# Nanobody contacts on an Acidocella aminolytica surface antigen domain

The starting design was a nanobody (VHH) that sat against a helix, several strands and the N-terminal loop of a surface antigen domain-containing protein from Acidocella aminolytica. All structures and binding outcomes here were computed, not measured.

Target: MSGIPTGVMTSGDWSAFQAAAQKLLGEMPSTLGQHQDWKGPSGASGTLTIERIYEKDDMPCRTLGSVFNTKTNPGTYQYKLNMCRDSKGEWKILS

Starting design: DVQLVESGGGSVQAGGSLRLSCAASGRTSNILQMAWFRQAPGKEREFVVAIPLLVGLTSYADSVKGRFTISVDNAKDTVYLQMNSLKPEDTAVYYCAARVLILGPGAKNYYWGLGTQVTVSS

Modelled complex:
């Protein structure tokens, strides 16, 4: 899907990021330090790493460390996502 | 699910200003980025501006740099687009969009508002 530019990451770049997150969280069993690289069609790229494995309210939860670069934003971006899997099997950001 | 509602559109003379709002509701804690797009009659929808809500830089289309400014409420449930020095070429329906991070089969990762009309008269 080529449709919607999102500034520094294209729709394809976001799809690559999301596919990497899905692969990482779908592999069993989860292992601390397990990682998945991704590269988008515009040259954006990054690595997702499982930095924490835990449970909350009987949901499996993970902290993902994300490191990425884009061609249009100089520098390296880092952030962490706390995600838990609900009863439907969907991973969502912990609110 | 995320719902987006735009407001603040209207008619203005060239050189004028308008401020658009986009109120997000629902699972707003999963929003990674908010954006504005616009579509003039007979043209493809085009990117205006995006602001990441976690990390990254705000990015403007070249055609609006220096004239448009995006901002976010502290609760991050509402974004604003301040449009100054408006030109007839800015006439379009303006759409708010949100990119969300939900992973799993059938997950929907991009949401659009219904749009608000901006008309700039010469």
């Amino acid at each position: 899907m080529s449709g919607i530019p999102t500034g520094v990451m294209t729709s394809g770049d976001w799809s690559a990021f999301q596919a990497a997150a899905q692969k990482l969280l779908g592999e069993m069993p989860s292992t601390l330090g397990q990682h998945q690289d991704w590269k988008g069609p515009s040259g954006a790229s990054g690595t997702l790493t499982i930095e924490r494995i835990y449970e909350k309210d009987d949901m499996p939860c993970r902290t993902l460390g994300s490191v990425f670069n884009t061609k249009t934003n100089p520098g390296t971006y880092q952030y962490k996502l706390n995600m838990c899997r609900d009863s439907k099997g969907e991973w969502k950001i912990l609110s | 699910d995320v719902q987006l509602v735009e407001s603040g559109g209207g008619s203005v003379q060239a050189g004028g200003s308008l401020r658009l709002s986009c109120a997000a509701s629902g699972r707003t804690s999963n929003i990674l980025q908010m954006a504005w797009f616009r579509q003039a009659p007979g043209k493809e929808r085009e990117f205006v501006v995006a602001i990441p809500l976690l990390v990254g830089l705000t990015s403007y289309a070249d055609s609006v740099k220096g004239r448009f400014t995006i901002s976010v409420d502290n609760a991050k449930d509402t974004v604003y687009l301040q449009m100054n020095s408006l030109k007839p070429e800015d006439t379009a329906v303006y759409y708010c969009a949100a990119r969300v991070l939900i992973l799993g089969p059938g997950a929907k990762n991009y949401y659009w508002g219904l749009g608000t009309q901006v008309t700039v008269s010469s």

Numbering runs sequentially along each chain and follows no antibody scheme. In CDR3, L101 lay against target F17, Q18, M83 and I93, while L103 paired its backbone with that of target W91. Binder L32 and R99 met target W14, and V55 in CDR2 rested on an aromatic patch formed by target F68, Y77 and Y79.

## CDR3 and the interface margins

In trial 1, G104Y was predicted to weaken binding. The backbone of this CDR3 glycine had hydrogen-bonded to target Q22, and the variant could not be placed reliably. The loop may have needed glycine's flexibility or small size.

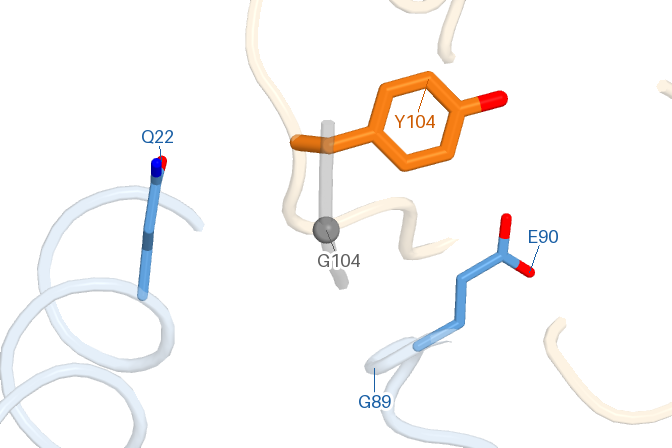
G104Y with target Q22, G89 and E90, showing the old side chain in gray, the new in orange and target residues in blue. These views use one predicted model apiece and draw its polar contacts as dashes; some don't hold up in repeat predictions, and the text doesn't count them.

Trial 2, S29G/L54V/L57Q, left predicted binding about the same. All three original residues had only grazed the target. V54 now packed against target Y79, while G29 and Q57 stayed peripheral, and the starting design remained the baseline.

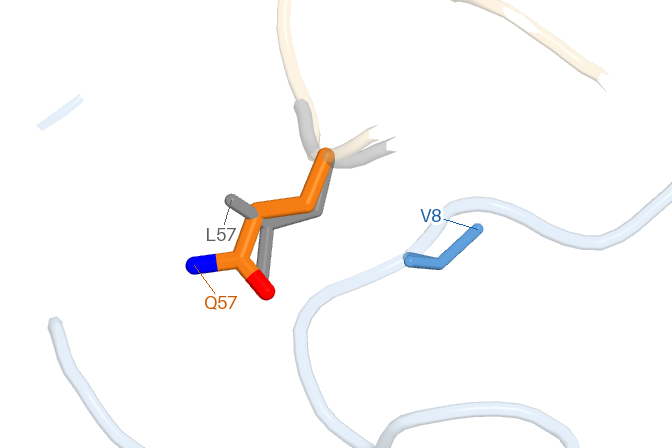
L57Q near target V8, with the old binder laid onto the new pose.

L57I/I102K, in trial 3, was a far poorer predicted binder. I102 in CDR3 had rested against target E90 and K92, and no dependable pose emerged for the variant. Lysine might have been repelled by target K92, but its effect could not be separated from the CDR2 substitution.

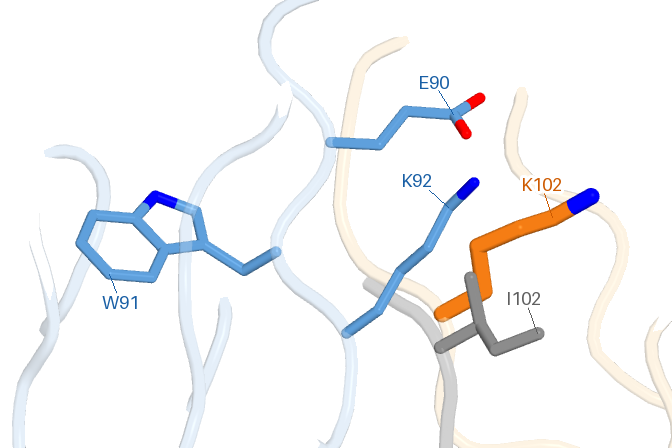
I102K with target E90, W91 and K92.

Trial 4, L57K/I102N, was predicted to weaken binding. Its placement was also uncertain. A short, polar asparagine would plausibly cover the aliphatic stems of target E90 and K92 less well than isoleucine.

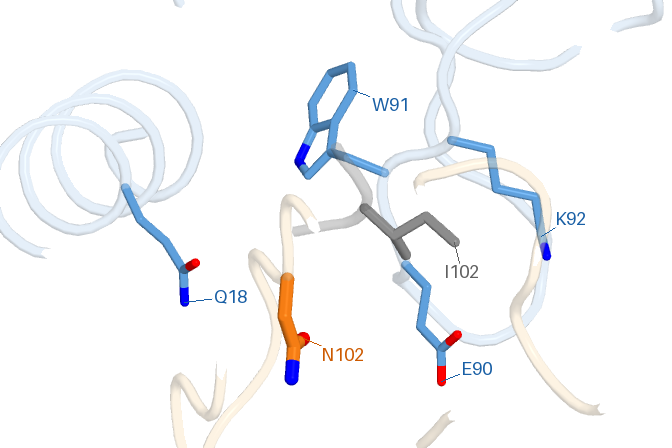
I102N with target Q18, E90, W91 and K92.

In trial 5, L103G gave a far poorer predicted binder. Leucine had contacted target A21 and M83 while its backbone bonded to target W91. Glycine left no convincing pose, probably because it removed that hydrophobic packing and loosened the loop.

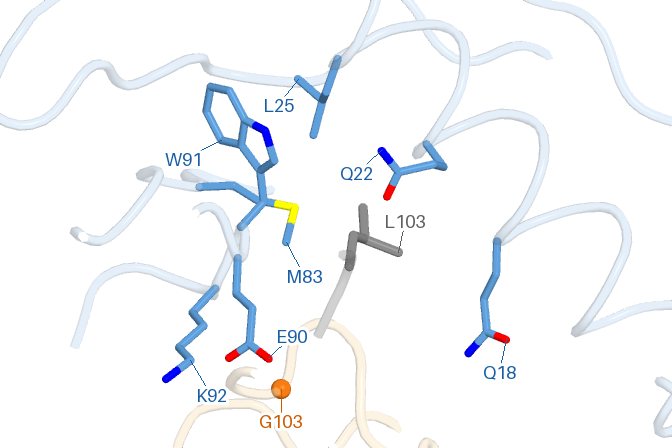
L103G laid onto the earlier pose, with target Q22, L25, M83 and W91.

R27K, in trial 6, made little difference to predicted binding. This CDR1 position kept a positive charge near target K92 but stopped packing against it. The pose shifted and binder V55 lost target Y79, without evident cost.

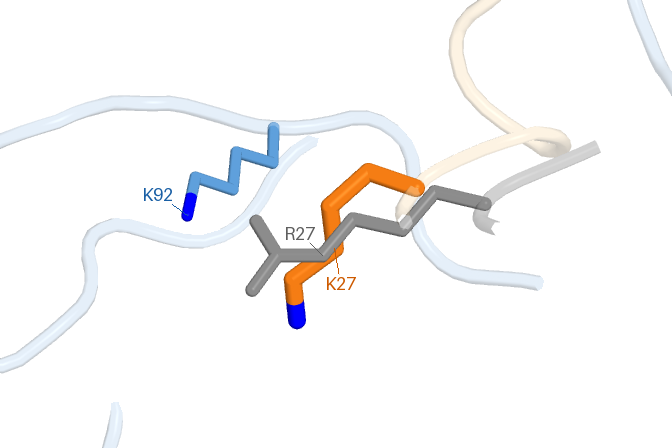
R27K beside target K92.

Trial 7, S29N/L57F/L103G, was predicted to weaken binding greatly. The variant had no reliable placement. Positions 29 and 57 had offered little contact, and losing L103, already costly alone, could account for the result.

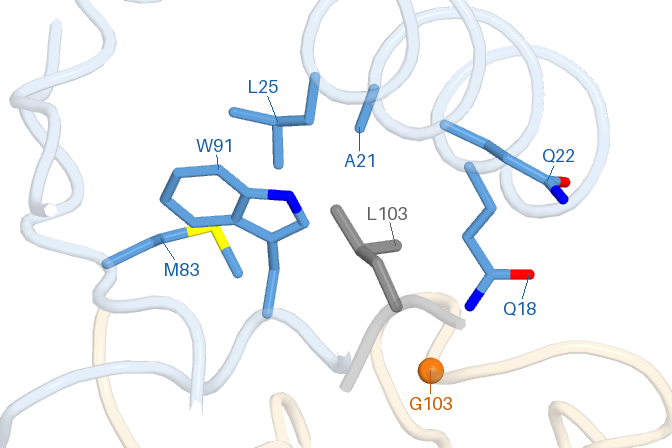
L103G with target A21, M83 and W91.

G104S/N109G made a poorer predicted binder in trial 8. Both CDR3 positions had met the target helix, G104 at Q22 and N109 at Q18. The new contacts were uncertain, so neither substitution could be blamed individually.

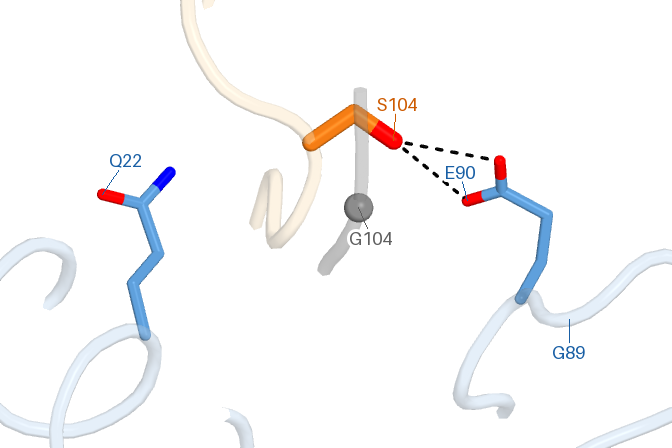
G104S with target Q22, G89 and E90.

## CDR2 and the aromatic patch

In trial 9, S29L/P52F was predicted to strengthen binding greatly and became the baseline. P52 had made no consistent contact, whereas F52 nestled among target V8, W14, F68 and Y79. L29 only brushed the target, so the phenyl ring filling a hydrophobic site was the likelier cause, though it was not tested alone. Binder L32 also gained target F17, A50 reached target G7, and Q33 bonded to the backbone of target V8, while V55 lost target Y77.

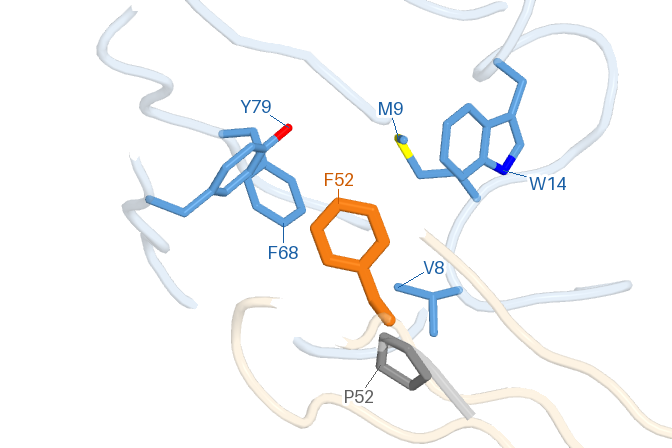
P52F among target V8, M9, W14, F68 and Y79.

Trial 10, L54R, gave a better predicted binder and was carried forward. Arginine kept leucine's packing against target Y79 and added hydrogen bonds to the backbone of target K80 and S95. Its long stem and polar tip apparently suited a site where an aromatic ring lay beside exposed backbone. Binder V55 regained target Y77, S59 replaced A50 against target G7, and the Q33 hydrogen bond disappeared.

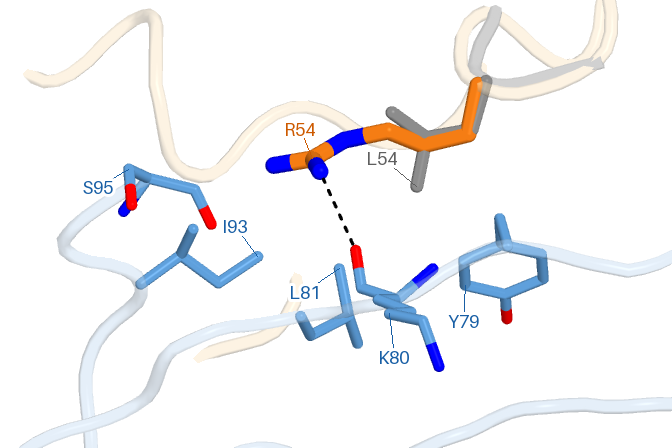
L54R with target Y79, K80 and S95.

F52Y/L103T, in trial 11, was predicted to weaken binding sharply. No trustworthy pose was found. Tyrosine may have pushed a hydroxyl into the hydrophobic site, while threonine offered less nonpolar surface for target A21, Q22 and W91, which L103 contacted in the baseline.

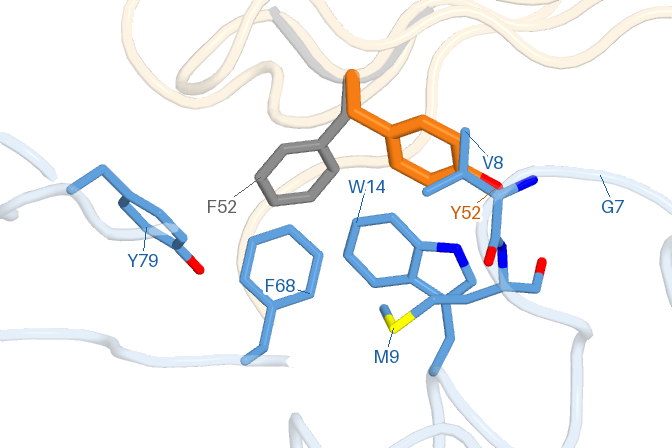
F52Y laid onto the earlier pose, with target V8, W14, F68 and Y79.

Trial 12, V55W/S59E/I102P, produced a far poorer predicted binder. With its placement unresolved, several causes remained possible. Tryptophan could have crowded the aromatic patch, glutamate brought a charge where serine had met target G7 and V8, and proline could have distorted CDR3.

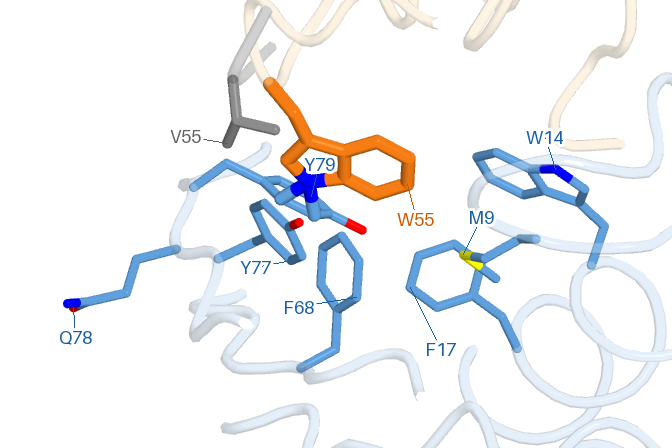
V55W with target F68, Y77 and Y79.

## Around target W14 and the C-terminal strand

In trial 13, F52P/R99W was predicted to weaken binding greatly. Restoring proline removed the contacts with target V8, W14, F68 and Y79, and binder R54 lost its bond to target K80. W99 lay against target W14 and Q18, and binder R27 gained a salt bridge to target E90, but these and other new contacts evidently did not compensate.

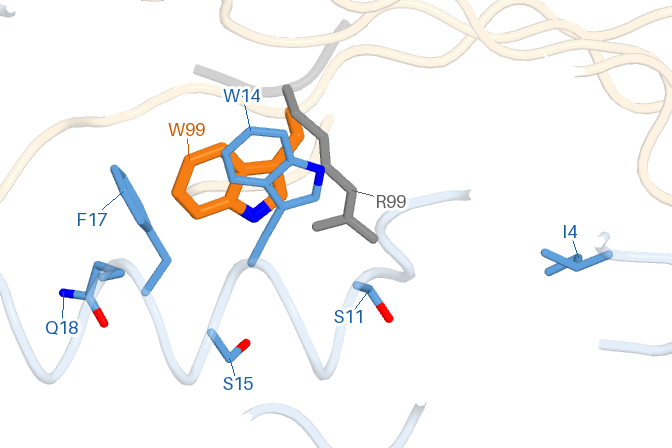
R99W with target S11, W14 and Q18.

N30S/Q33E/R99Q, in trial 14, was a better predicted binder and became the baseline. In CDR1, E33 kept glutamine's contact with target W14, packed against target V8 and hydrogen-bonded to its backbone. Q99 retained target W14 but not S11, while S30 gave up asparagine's bond to the backbone of target I93. Binder L29 settled against target L94, and A50 returned to target G7. A carboxylate is a good acceptor for a backbone NH, but the gain belonged to the three substitutions jointly.

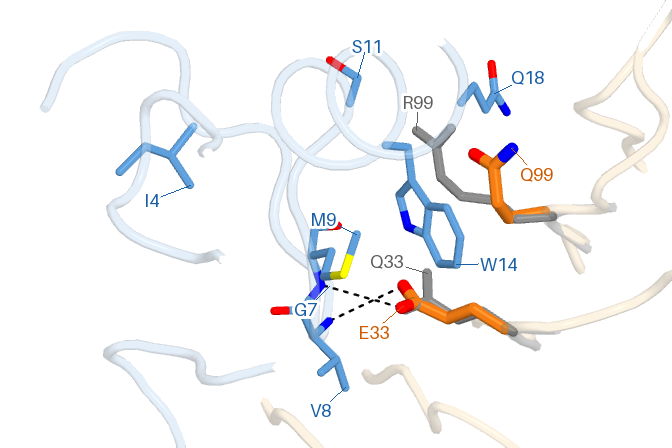
Q33E and R99Q with target V8, S11 and W14.

Trial 15, L101M/L103P, was predicted to weaken binding severely. L101 had sat against target F17, M83 and I93, and the variant could not be positioned with confidence. Proline lacks a backbone NH and may have disrupted the pairing with target W91, although methionine could also have fitted poorly.

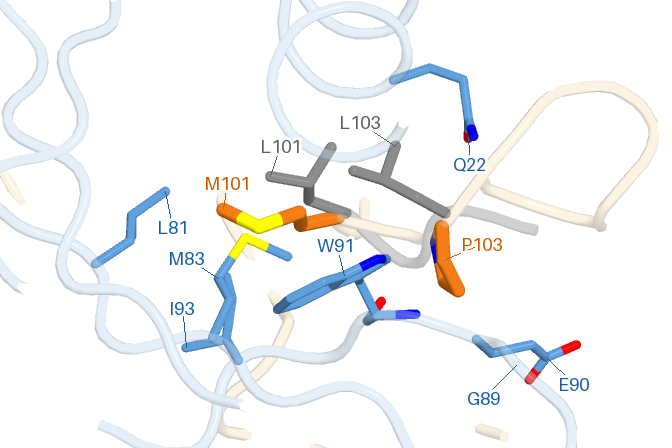
L101M and L103P laid onto the earlier pose, with target M83, W91 and I93.

In trial 16, E33I made a poorer predicted binder. Isoleucine still touched target W14 but lost both the packing and the hydrogen bond at target V8, and binder F52 lost target W14. This single substitution suggested that position 33 benefited from a polar group able to reach the target backbone.

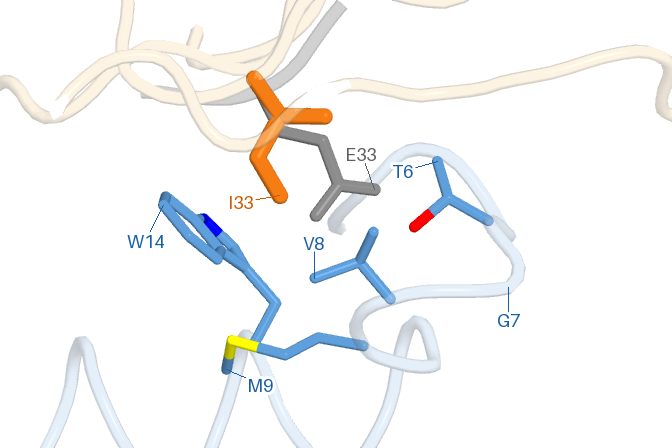
E33I with target V8, M9 and W14.

F52L/I102H, in trial 17, left predicted binding essentially unchanged and was not kept. L52 contacted target V8, M9, W14 and F68, suggesting that an aliphatic side chain could also fill this site. H102 only skimmed target Q18 and E90, and binder L103 lost its bond and packing with target W91, while R54 gained target L81. The contacts did not explain why the CDR3 losses cost so little.

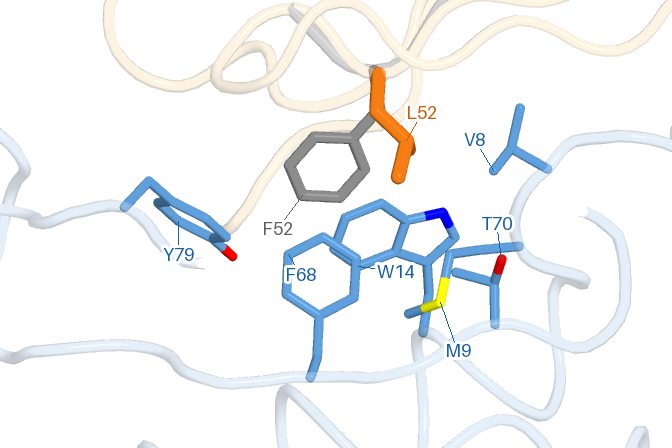
F52L with target V8, M9, W14, F68 and Y79.

Trial 18, L29I/L101Y/I102M, gave a far poorer predicted binder. The pose shifted, and none of the new residues held a steady contact where the old ones had lined the target's C-terminal strand. Tyrosine may have been too large for the space among target F17, M83 and I93, though no variant isolated it.

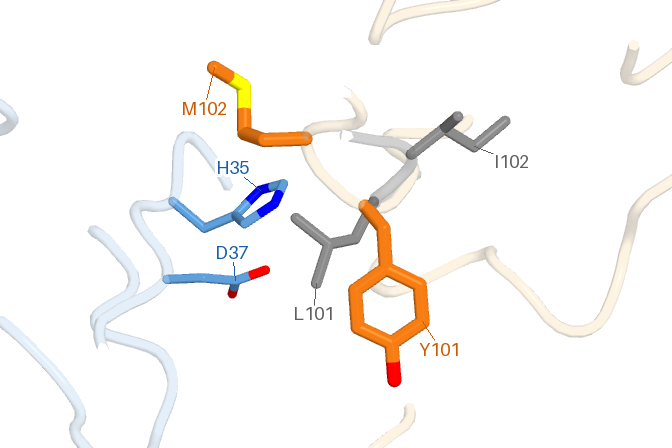
L101Y and I102M with target H35 and D37, the old binder laid onto the new pose.

## The interface as a whole

The best design came from trial 14. It carried S29L/N30S/Q33E/P52F/L54R/R99Q, had a confidently modelled interface, and was a far better predicted binder than the start.

Final design: DVQLVESGGGSVQAGGSLRLSCAASGRTLSILEMAWFRQAPGKEREFVVAIFLRVGLTSYADSVKGRFTISVDNAKDTVYLQMNSLKPEDTAVYYCAAQVLILGPGAKNYYWGLGTQVTVSS

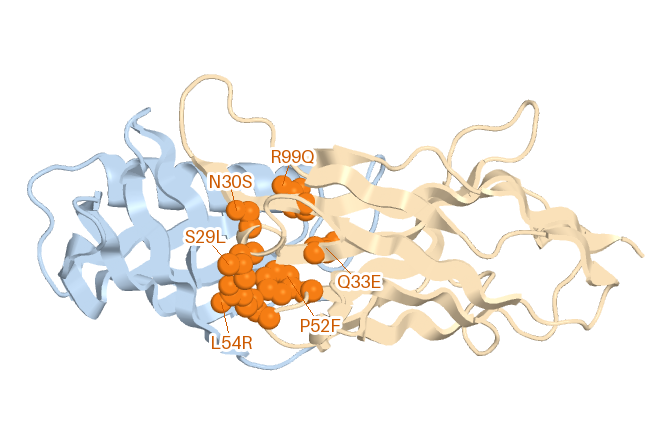
The final complex, with the target in pale blue, the binder in pale orange and side chains that differ from the start as orange spheres.

The predictions favored a sizeable hydrophobic residue at binder position 52, phenylalanine or perhaps leucine, against target V8, W14 and F68, with V55 covering the adjoining aromatic patch. Around that core they favored side chains that both packed and hydrogen-bonded to target backbone: arginine at 54 and glutamate at 33. In CDR3 they favored keeping leucine at 103 and glycine at 104 and, on less direct evidence, leucine at 101 and isoleucine at 102, although histidine at 102 was tolerated alongside F52L.

The clearest choices to avoid were glycine at 103, tyrosine at 104 and isoleucine at 33. Combinations placing proline at 52, 102 or 103, or replacing L101, were also predicted to bind far more weakly.